# Nanobody variants against a Natrinema cupin

The target is the Cupin 2 conserved barrel domain protein from Natrinema.

Target sequence: MTEPLLRRGDEIEYETVAAAAGLEKGVLIADDHGAPNFAIRRFVLEPDAEVPKHTNDVEHEQYVLAGEYTVGLEDEEYEVEAGDSLLIPAGAVHWYRNDGDNPGAFICAVPNGDDEIDLLE

Starting nanobody, numbered sequentially along the chain: QWQLVESGGGLVQAGGSLRLSCTASGFTLDGSISGWYRQTAGNEREWVAAILNDGRIRYADSVKGRFTISRDNAKNTVYLQMNSLKPEDTAVYYCAAYRMINNNLDKGDDYWGQGTPVTVSS

Predicted complex (target, then binder):
């Protein structure tokens, strides 16, 4: 049985994502903390940040915490702002761009991924 | 095996210029995301500039107009031209590259250089 856990905001270690210009990632709760099914991460999109077109093997559920920025999803573009929610289906091509002067931020929930499957082989 | 080797760092007066080079071996930079990060003692690495996998270029606000990133695919080398240097640019500068696997941002190979120190004296 997974034990209860609280992580304080100032305990979260953020890292620069080399795969994207100006993106910071903080893992809030994940399998390393005993969560068996999914992870919650917080991302910060600095001004001029850009995450190039990519896909993921699993769905991403997002909630915008701060700022206003552009999300490309398949053939559509969306301007998002704090309070908006977004579903990125598995395999969907998407990207992000923050053309504004203020940071953007969002929560991202993802199911545990293929890395666990590879380890069982 | 792979390597990223930085060169061109050193001591320079404020207002001066340096050109950093980073040569990759064991993999190709063309088609990767590649760029430069810097780190001062006791702090996290800070993004400086990047060339995205489609060739578009991005700069952090703190270096816009002063730094220029470029890549020579024939030499498998990425450059950072640093002009109008300030004491706050003092850091160890790291070359980095990222190759997505199957266009998946969470899957890919990270490549980091060993770093080249830059000191800007006032």
């Amino acid at each position: 049985m997974t034990e209860p856990l609280l992580r304080r905001g100032d305990e979260i270690e953020y890292e620069t994502v080399a795969a994207a210009a100006g993106l910071e990632k903080g893992v809030l709760i994940a399998d390393d903390h005993g969560a068996p099914n999914f992870a919650i991460r917080r991302f910060v999109l600095e001004p001029d940040a850009e995450v190039p077109k990519h896909t993921n093997d699993v769905e991403h559920e997002q909630y915008v915490l701060a700022g206003e920025y552009t999300v490309g999803l398949e053939d559509e573009e969306y301007e998002v702002e704090a309070g908006d929610s977004l579903l990125i289906p598995a395999g969907a091509v998407h990207w992000y761009r923050n053309d504004g002067d203020n940071p953007g931020a969002f929560i991202c929930a993802v199911p545990n991924g293929d890395d666990e499957i590879d380890l069982l082989e | 095996q792979w390597q990223l080797v930085e060169s061109g760092g050193g001591l320079v007066q404020a207002g001066g210029s340096l050109r950093l080079s980073c040569t990759a071996s064991g993999f190709t930079l063309d088609g990767s995301i590649s760029g430069w990060y810097r780190q001062t003692a006791g702090n996290e690495r800070e993004w400086v500039a990047a060339i995205l996998n489609d060739g578009r270029i991005r700069y952090a606000d703190s270096v816009k107009g002063r730094f220029t990133i470029s890549r020579d695919n024939a030499k498998n080398t990425v450059y950072l031209q640093m002009n109008s240097l300030k004491p706050e640019d003092t850091a160890v500068y790291y070359c980095a590259a990222y190759r997505m696997i199957n266009n998946n941002l969470d899957k890919g190979d990270d490549y980091w250089g060993q770093g080249t120190p830059v000191t800007v004296s006032s």

All structures and binding outcomes here are computed predictions, not laboratory measurements.

Round 1. The starting nanobody is the first reference, the design to beat. The replacement is Tyr98 to Ile in CDR3, where the tyrosine rests against target Ala18 and Ala19. It is predicted to weaken binding. No reliable bound structure emerges, but a flat ring may cover these small alanines better than a branched side chain does.

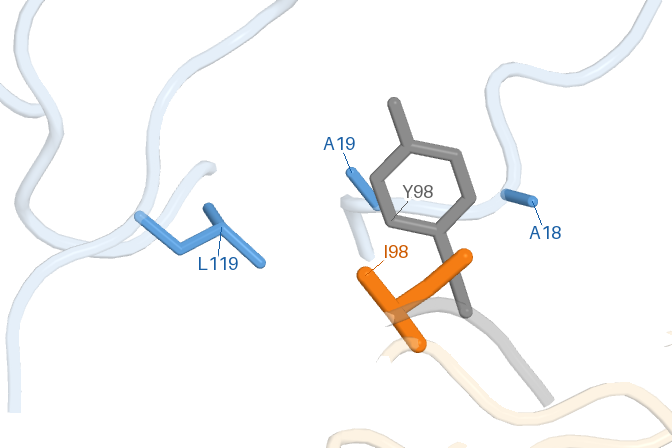
Tyr98 to Ile near target Ala18, Ala19 and Leu119, with the old side chain gray, the new one orange and target residues blue. In every panel, a dashed line is a polar contact in that particular model; the description keeps to bonds found in a majority of the models.

Round 2. Leu52 to Lys changes a CDR2 residue lying against target Glu50. Predicted binding comes out much weaker than for the reference, with no dependable placement on the target. Although lysine could pair with glutamate, binder Arg56 and Arg58 already do, so it may crowd positive charges while giving up nonpolar contact.

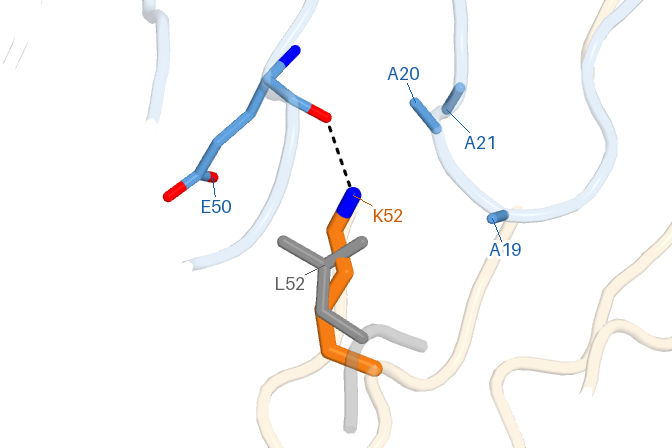
Leu52 to Lys, with target Ala19, Ala20, Ala21 and Glu50.

Round 3. Asp106 to Tyr replaces a CDR3 residue that hydrogen-bonds to target Asn56. The computed effect is a large drop in binding. The variant's contacts are uncertain; possibly tyrosine loses that bond without finding anything to compensate.

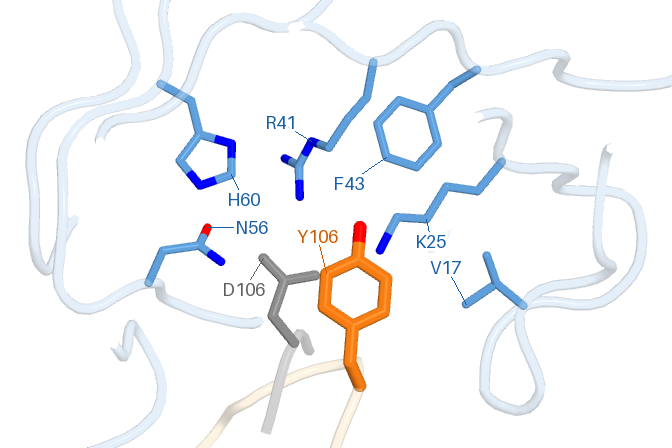
Asp106 to Tyr, with target Val17, Lys25, Phe43 and Asn56.

Round 4. Arg58 to Gln alters CDR2, where the arginine touches target Ala21 and Asp48, hydrogen-bonds to the Asp48 backbone, and forms salt bridges with Asp48 and Glu50. With glutamine in place, the target is predicted to be engaged far worse. The complex is not modelled reliably, but a neutral amide probably cannot replace a positive charge at this acidic patch.

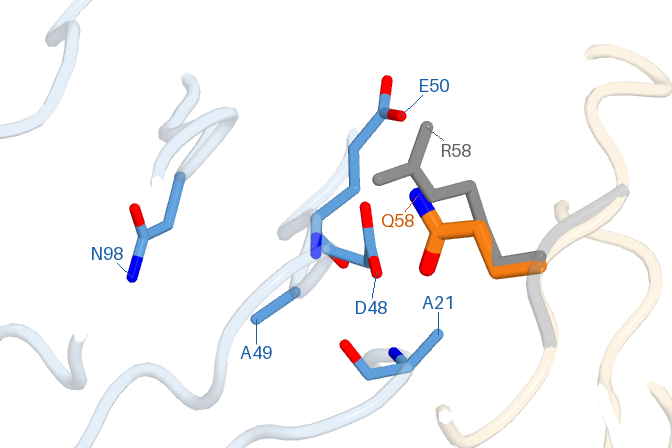
Arg58 to Gln, laid onto the reference pose beside target Ala21, Asp48 and Glu50.

Round 5. Arg56 to Lys in CDR2 comes with Asn104 to Trp in CDR3. Arg56 forms a salt bridge with target Glu50, while Asn104 contacts target Asn56 and hydrogen-bonds to Asp57. The pair is predicted to weaken binding greatly and yields no trustworthy structure. Lysine's shorter reach or tryptophan's bulk at a polar site could be responsible.

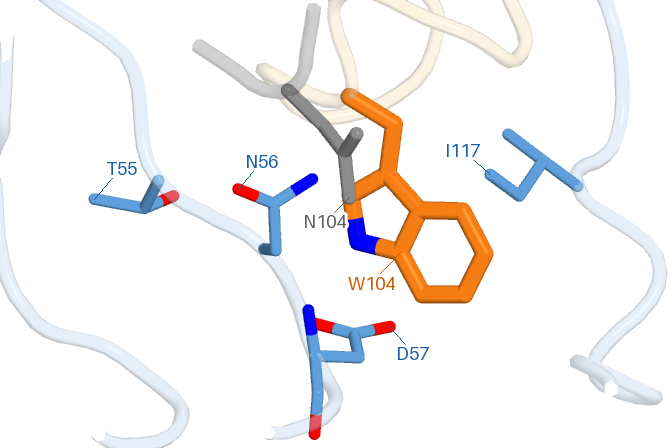
Asn104 to Trp, with target Thr55, Asn56 and Asp57.

Round 6. Asp106 to Trp again replaces the hydrogen-bond partner of target Asn56. Predicted binding comes out about equal to the reference, which is retained. Trp106 lies against target Glu15, Thr16, Val17, Leu23 and Lys25, and the nanobody shifts. Binder Asn53 and Asp54 gain contact with target Lys53, but binder Arg56 nears the like-charged target Arg97. Binder Tyr37 and Trp47 lose target Thr16 and Gly22 respectively, and Arg58 loses its salt bridge to target Asp48. The gains and losses appear to cancel.

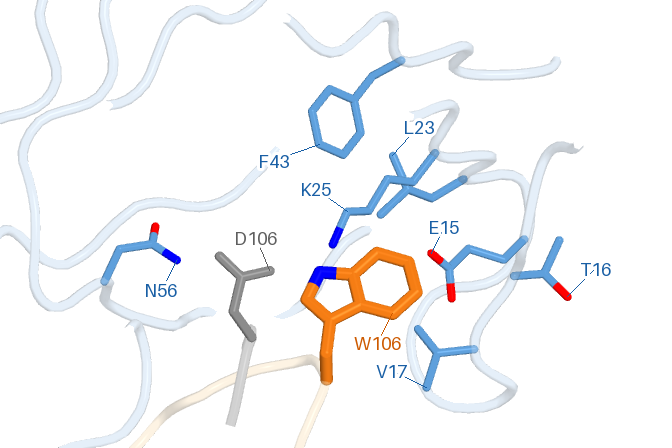
Asp106 to Trp, with target Glu15, Thr16, Val17, Leu23, Lys25 and Asn56.

Round 7. Tyr98 to Leu and Asp106 to Asn change the ring over target Ala18 and Ala19 and the partner of target Asn56. Computed binding is sharply reduced, and the new contacts cannot be assigned. Loss of the ring would fit round 1, though the loss of aspartate's charge may also matter.

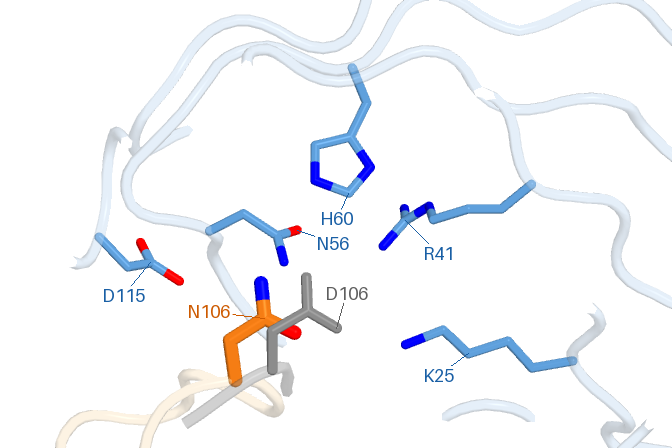
Asp106 to Asn, with target Lys25, Arg41, Asn56 and His60.

Round 8. Leu105 to Gln changes a CDR3 residue that sits against target Ala19 and His54 and bonds backbone to backbone with Thr55. With glutamine in place, predicted engagement is far worse, and no convincing bound arrangement appears. A polar amide probably suits the alanine methyl and histidine ring less well than leucine does.

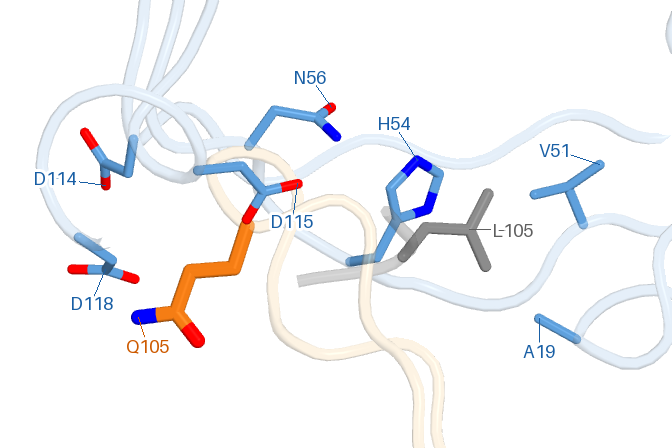
Leu105 to Gln, laid onto the reference pose beside target Ala19, His54 and Asn56.

Round 9. Arg58 to Asn replaces the arginine that pairs with target Asp48 and Glu50. It is predicted to weaken binding, and the binding geometry is uncertain. The penalty is smaller than with glutamine, which the contacts do not explain, but lost charge is a likely cause of both.

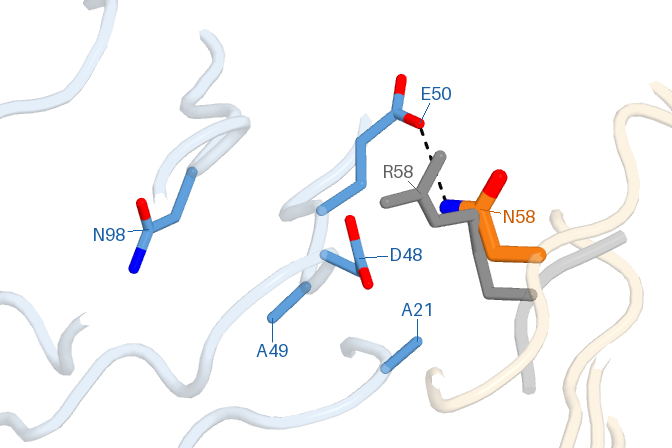
Arg58 to Asn, with target Ala21, Asp48 and Glu50.

Round 10. Arg99 to Lys changes a CDR3 residue with no consistent target contact. Predicted binding comes out much stronger, and this variant becomes the reference. Lys99 makes no lasting contact either. Elsewhere, the binder's Tyr59 backbone hydrogen-bonds to target Asp48, and Asp106 bonds to the target's Asp57 backbone. Binder Asp61 meets target Pro47 and no longer lies near the like-charged Asp48, while Arg58 loses its salt bridge and hydrogen bond to Asp48. The benefit seems indirect, perhaps through loop shape, and contacts at position 99 cannot account for it.

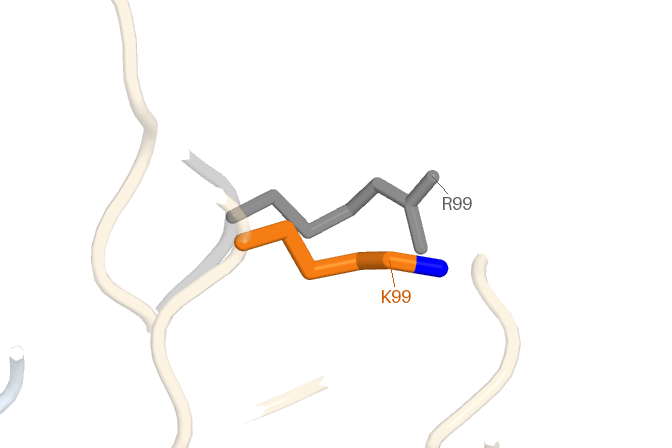
Arg99 to Lys, with no target residue near enough to draw.

Round 11. Leu52 to Lys and Asn104 to Ala replace the leucine against target Glu50 and the hydrogen-bond partner of target Asp57. The computed effect is a large loss against the new reference, with no reliable structure. Lys52 was already unfavorable alone, so the cost of removing the Asn104 amide is unknown.

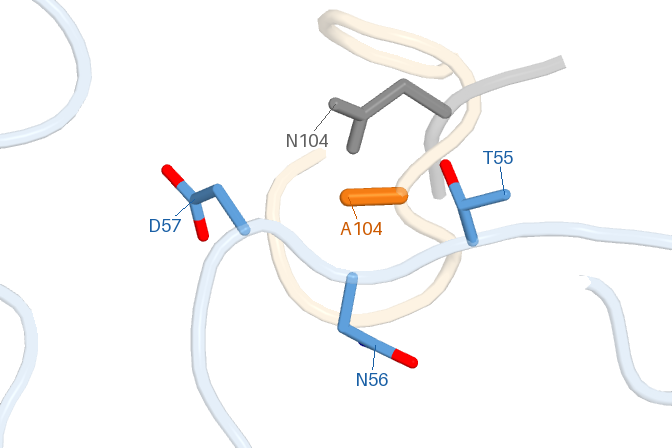
Asn104 to Ala, with target Thr55, Asn56 and Asp57.

Round 12. Ala96 to Val and Asn103 to Gln both fall in CDR3. Ala96 grazes target Ala18, and Asn103 hydrogen-bonds through its backbone to target Thr55. With both in place, the target is predicted to be engaged far worse. Those local contacts persist, but binder Ala50, Tyr59 and Asp61 lose their contacts with target Ala21, Asp48 and Pro47 respectively, and binder Arg56 approaches target Arg97. Binder Arg58 regains its bond to the Asp48 backbone and pairs with target Asp99. The larger side chains may disturb the fit at a distance, though neither can be singled out.

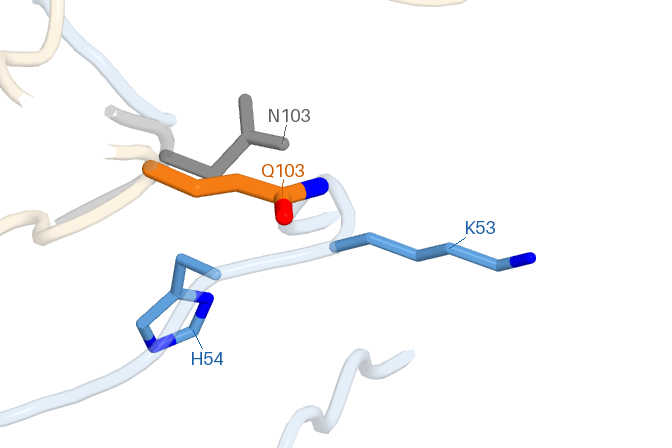
Asn103 to Gln, with target Lys53 and His54.

Round 13. Leu52 to Val and Asn104 to Leu again alter the residues touching target Glu50 and Asp57. Together they are predicted to weaken binding severely, leaving the nanobody's placement unclear. Valine may be too short, and leucine's side chain cannot hydrogen-bond, so either could contribute.

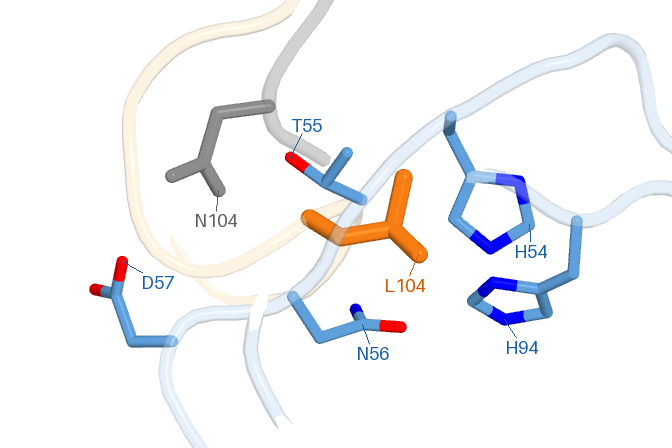
Asn104 to Leu, laid onto the reference pose beside target Thr55, Asn56 and Asp57.

Round 14. Arg58 to Thr replaces an arginine that now lies along target Ala21, Asp48 and Glu50, with a salt bridge to Glu50. Predicted binding comes out much weaker, without a dependable model of the complex. As with glutamine and asparagine, lost charge and reach are the likely reasons.

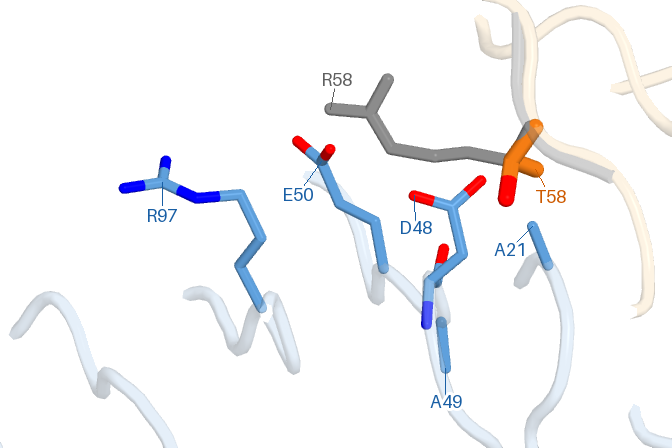
Arg58 to Thr, laid onto the reference pose beside target Ala21, Asp48 and Glu50.

Round 15. Lys107 to Tyr and Asp110 to Glu change CDR3, where Lys107 forms a salt bridge with target Asp57 and Asp110 only brushes target Ala18. Computed binding improves, and both replacements join Lys99 in the reference. Tyr107 hydrogen-bonds to target Asp57 and rests against it and Glu116, while Glu110 settles against Ala18. Both plausibly add contact area, but their shares of the gain cannot be separated.

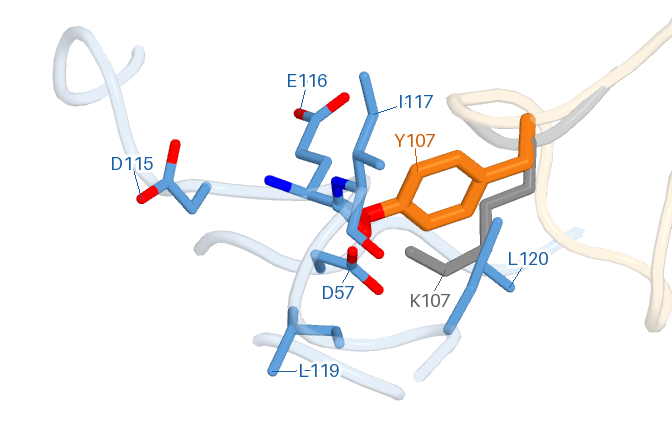
Lys107 to Tyr, with target Asp57, Glu116, Leu119 and Leu120.

Round 16. Leu105 to Gln is applied to the updated reference, where the leucine still touches target Ala19 and His54 and bonds to the Thr55 backbone. With it in place, predicted engagement is far worse, and no credible complex results. The agreement with round 8 suggests a preference for a nonpolar side chain in both backgrounds.

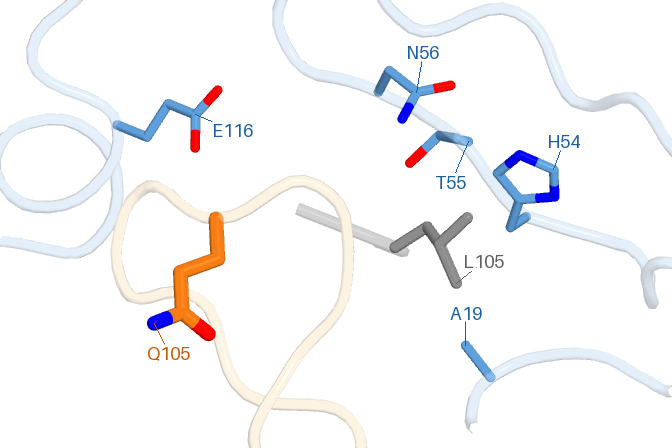
Leu105 to Gln, laid onto the reference pose beside target Ala19, His54 and Thr55.

The best design overall comes from round 15 and carries Arg99 to Lys, Lys107 to Tyr and Asp110 to Glu. It is predicted to bind far better than the start, and its interface is modelled with confidence.

Final sequence: QWQLVESGGGLVQAGGSLRLSCTASGFTLDGSISGWYRQTAGNEREWVAAILNDGRIRYADSVKGRFTISRDNAKNTVYLQMNSLKPEDTAVYYCAAYKMINNNLDYGDEYWGQGTPVTVSS

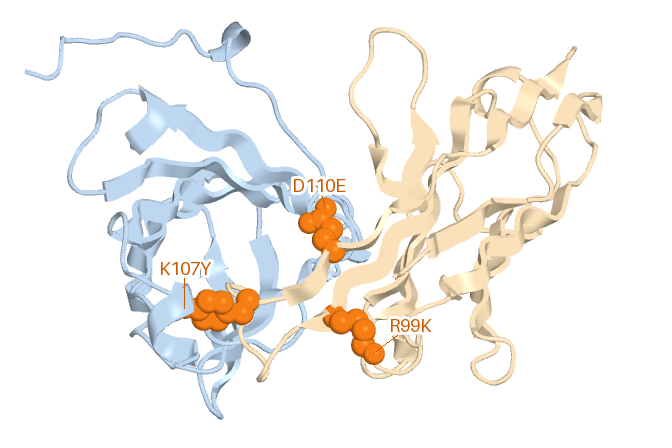
The whole final complex, with the target pale blue, the binder pale orange and side chains that differ from the start as orange spheres.

The predictions favor a binder that meets the target's acidic Asp48 and Glu50 with long, positive side chains. Arg58 has the clearest support, and Arg56 and Lys64 also form modelled salt bridges. They favor leucine at binder position 52 beside those arginines, a tyrosine ring at 98 over target Ala18 and Ala19, and leucine at 105 against target Ala19 and His54.

Along target Thr55 to Asp57, the favored design uses hydrogen bonds from the backbone at 103 and 105 and from Asn104, Asp106 and Tyr107. Tyr107 and Glu110 are supported only as a pair, whereas Lys99 is favored by itself despite making no steady contact. The predictions argue against shorter neutral residues at 58, lysine at 52, isoleucine at 98 and glutamine at 105. Aromatic bulk at 106 brings no predicted benefit: tyrosine costs heavily, and tryptophan only breaks even.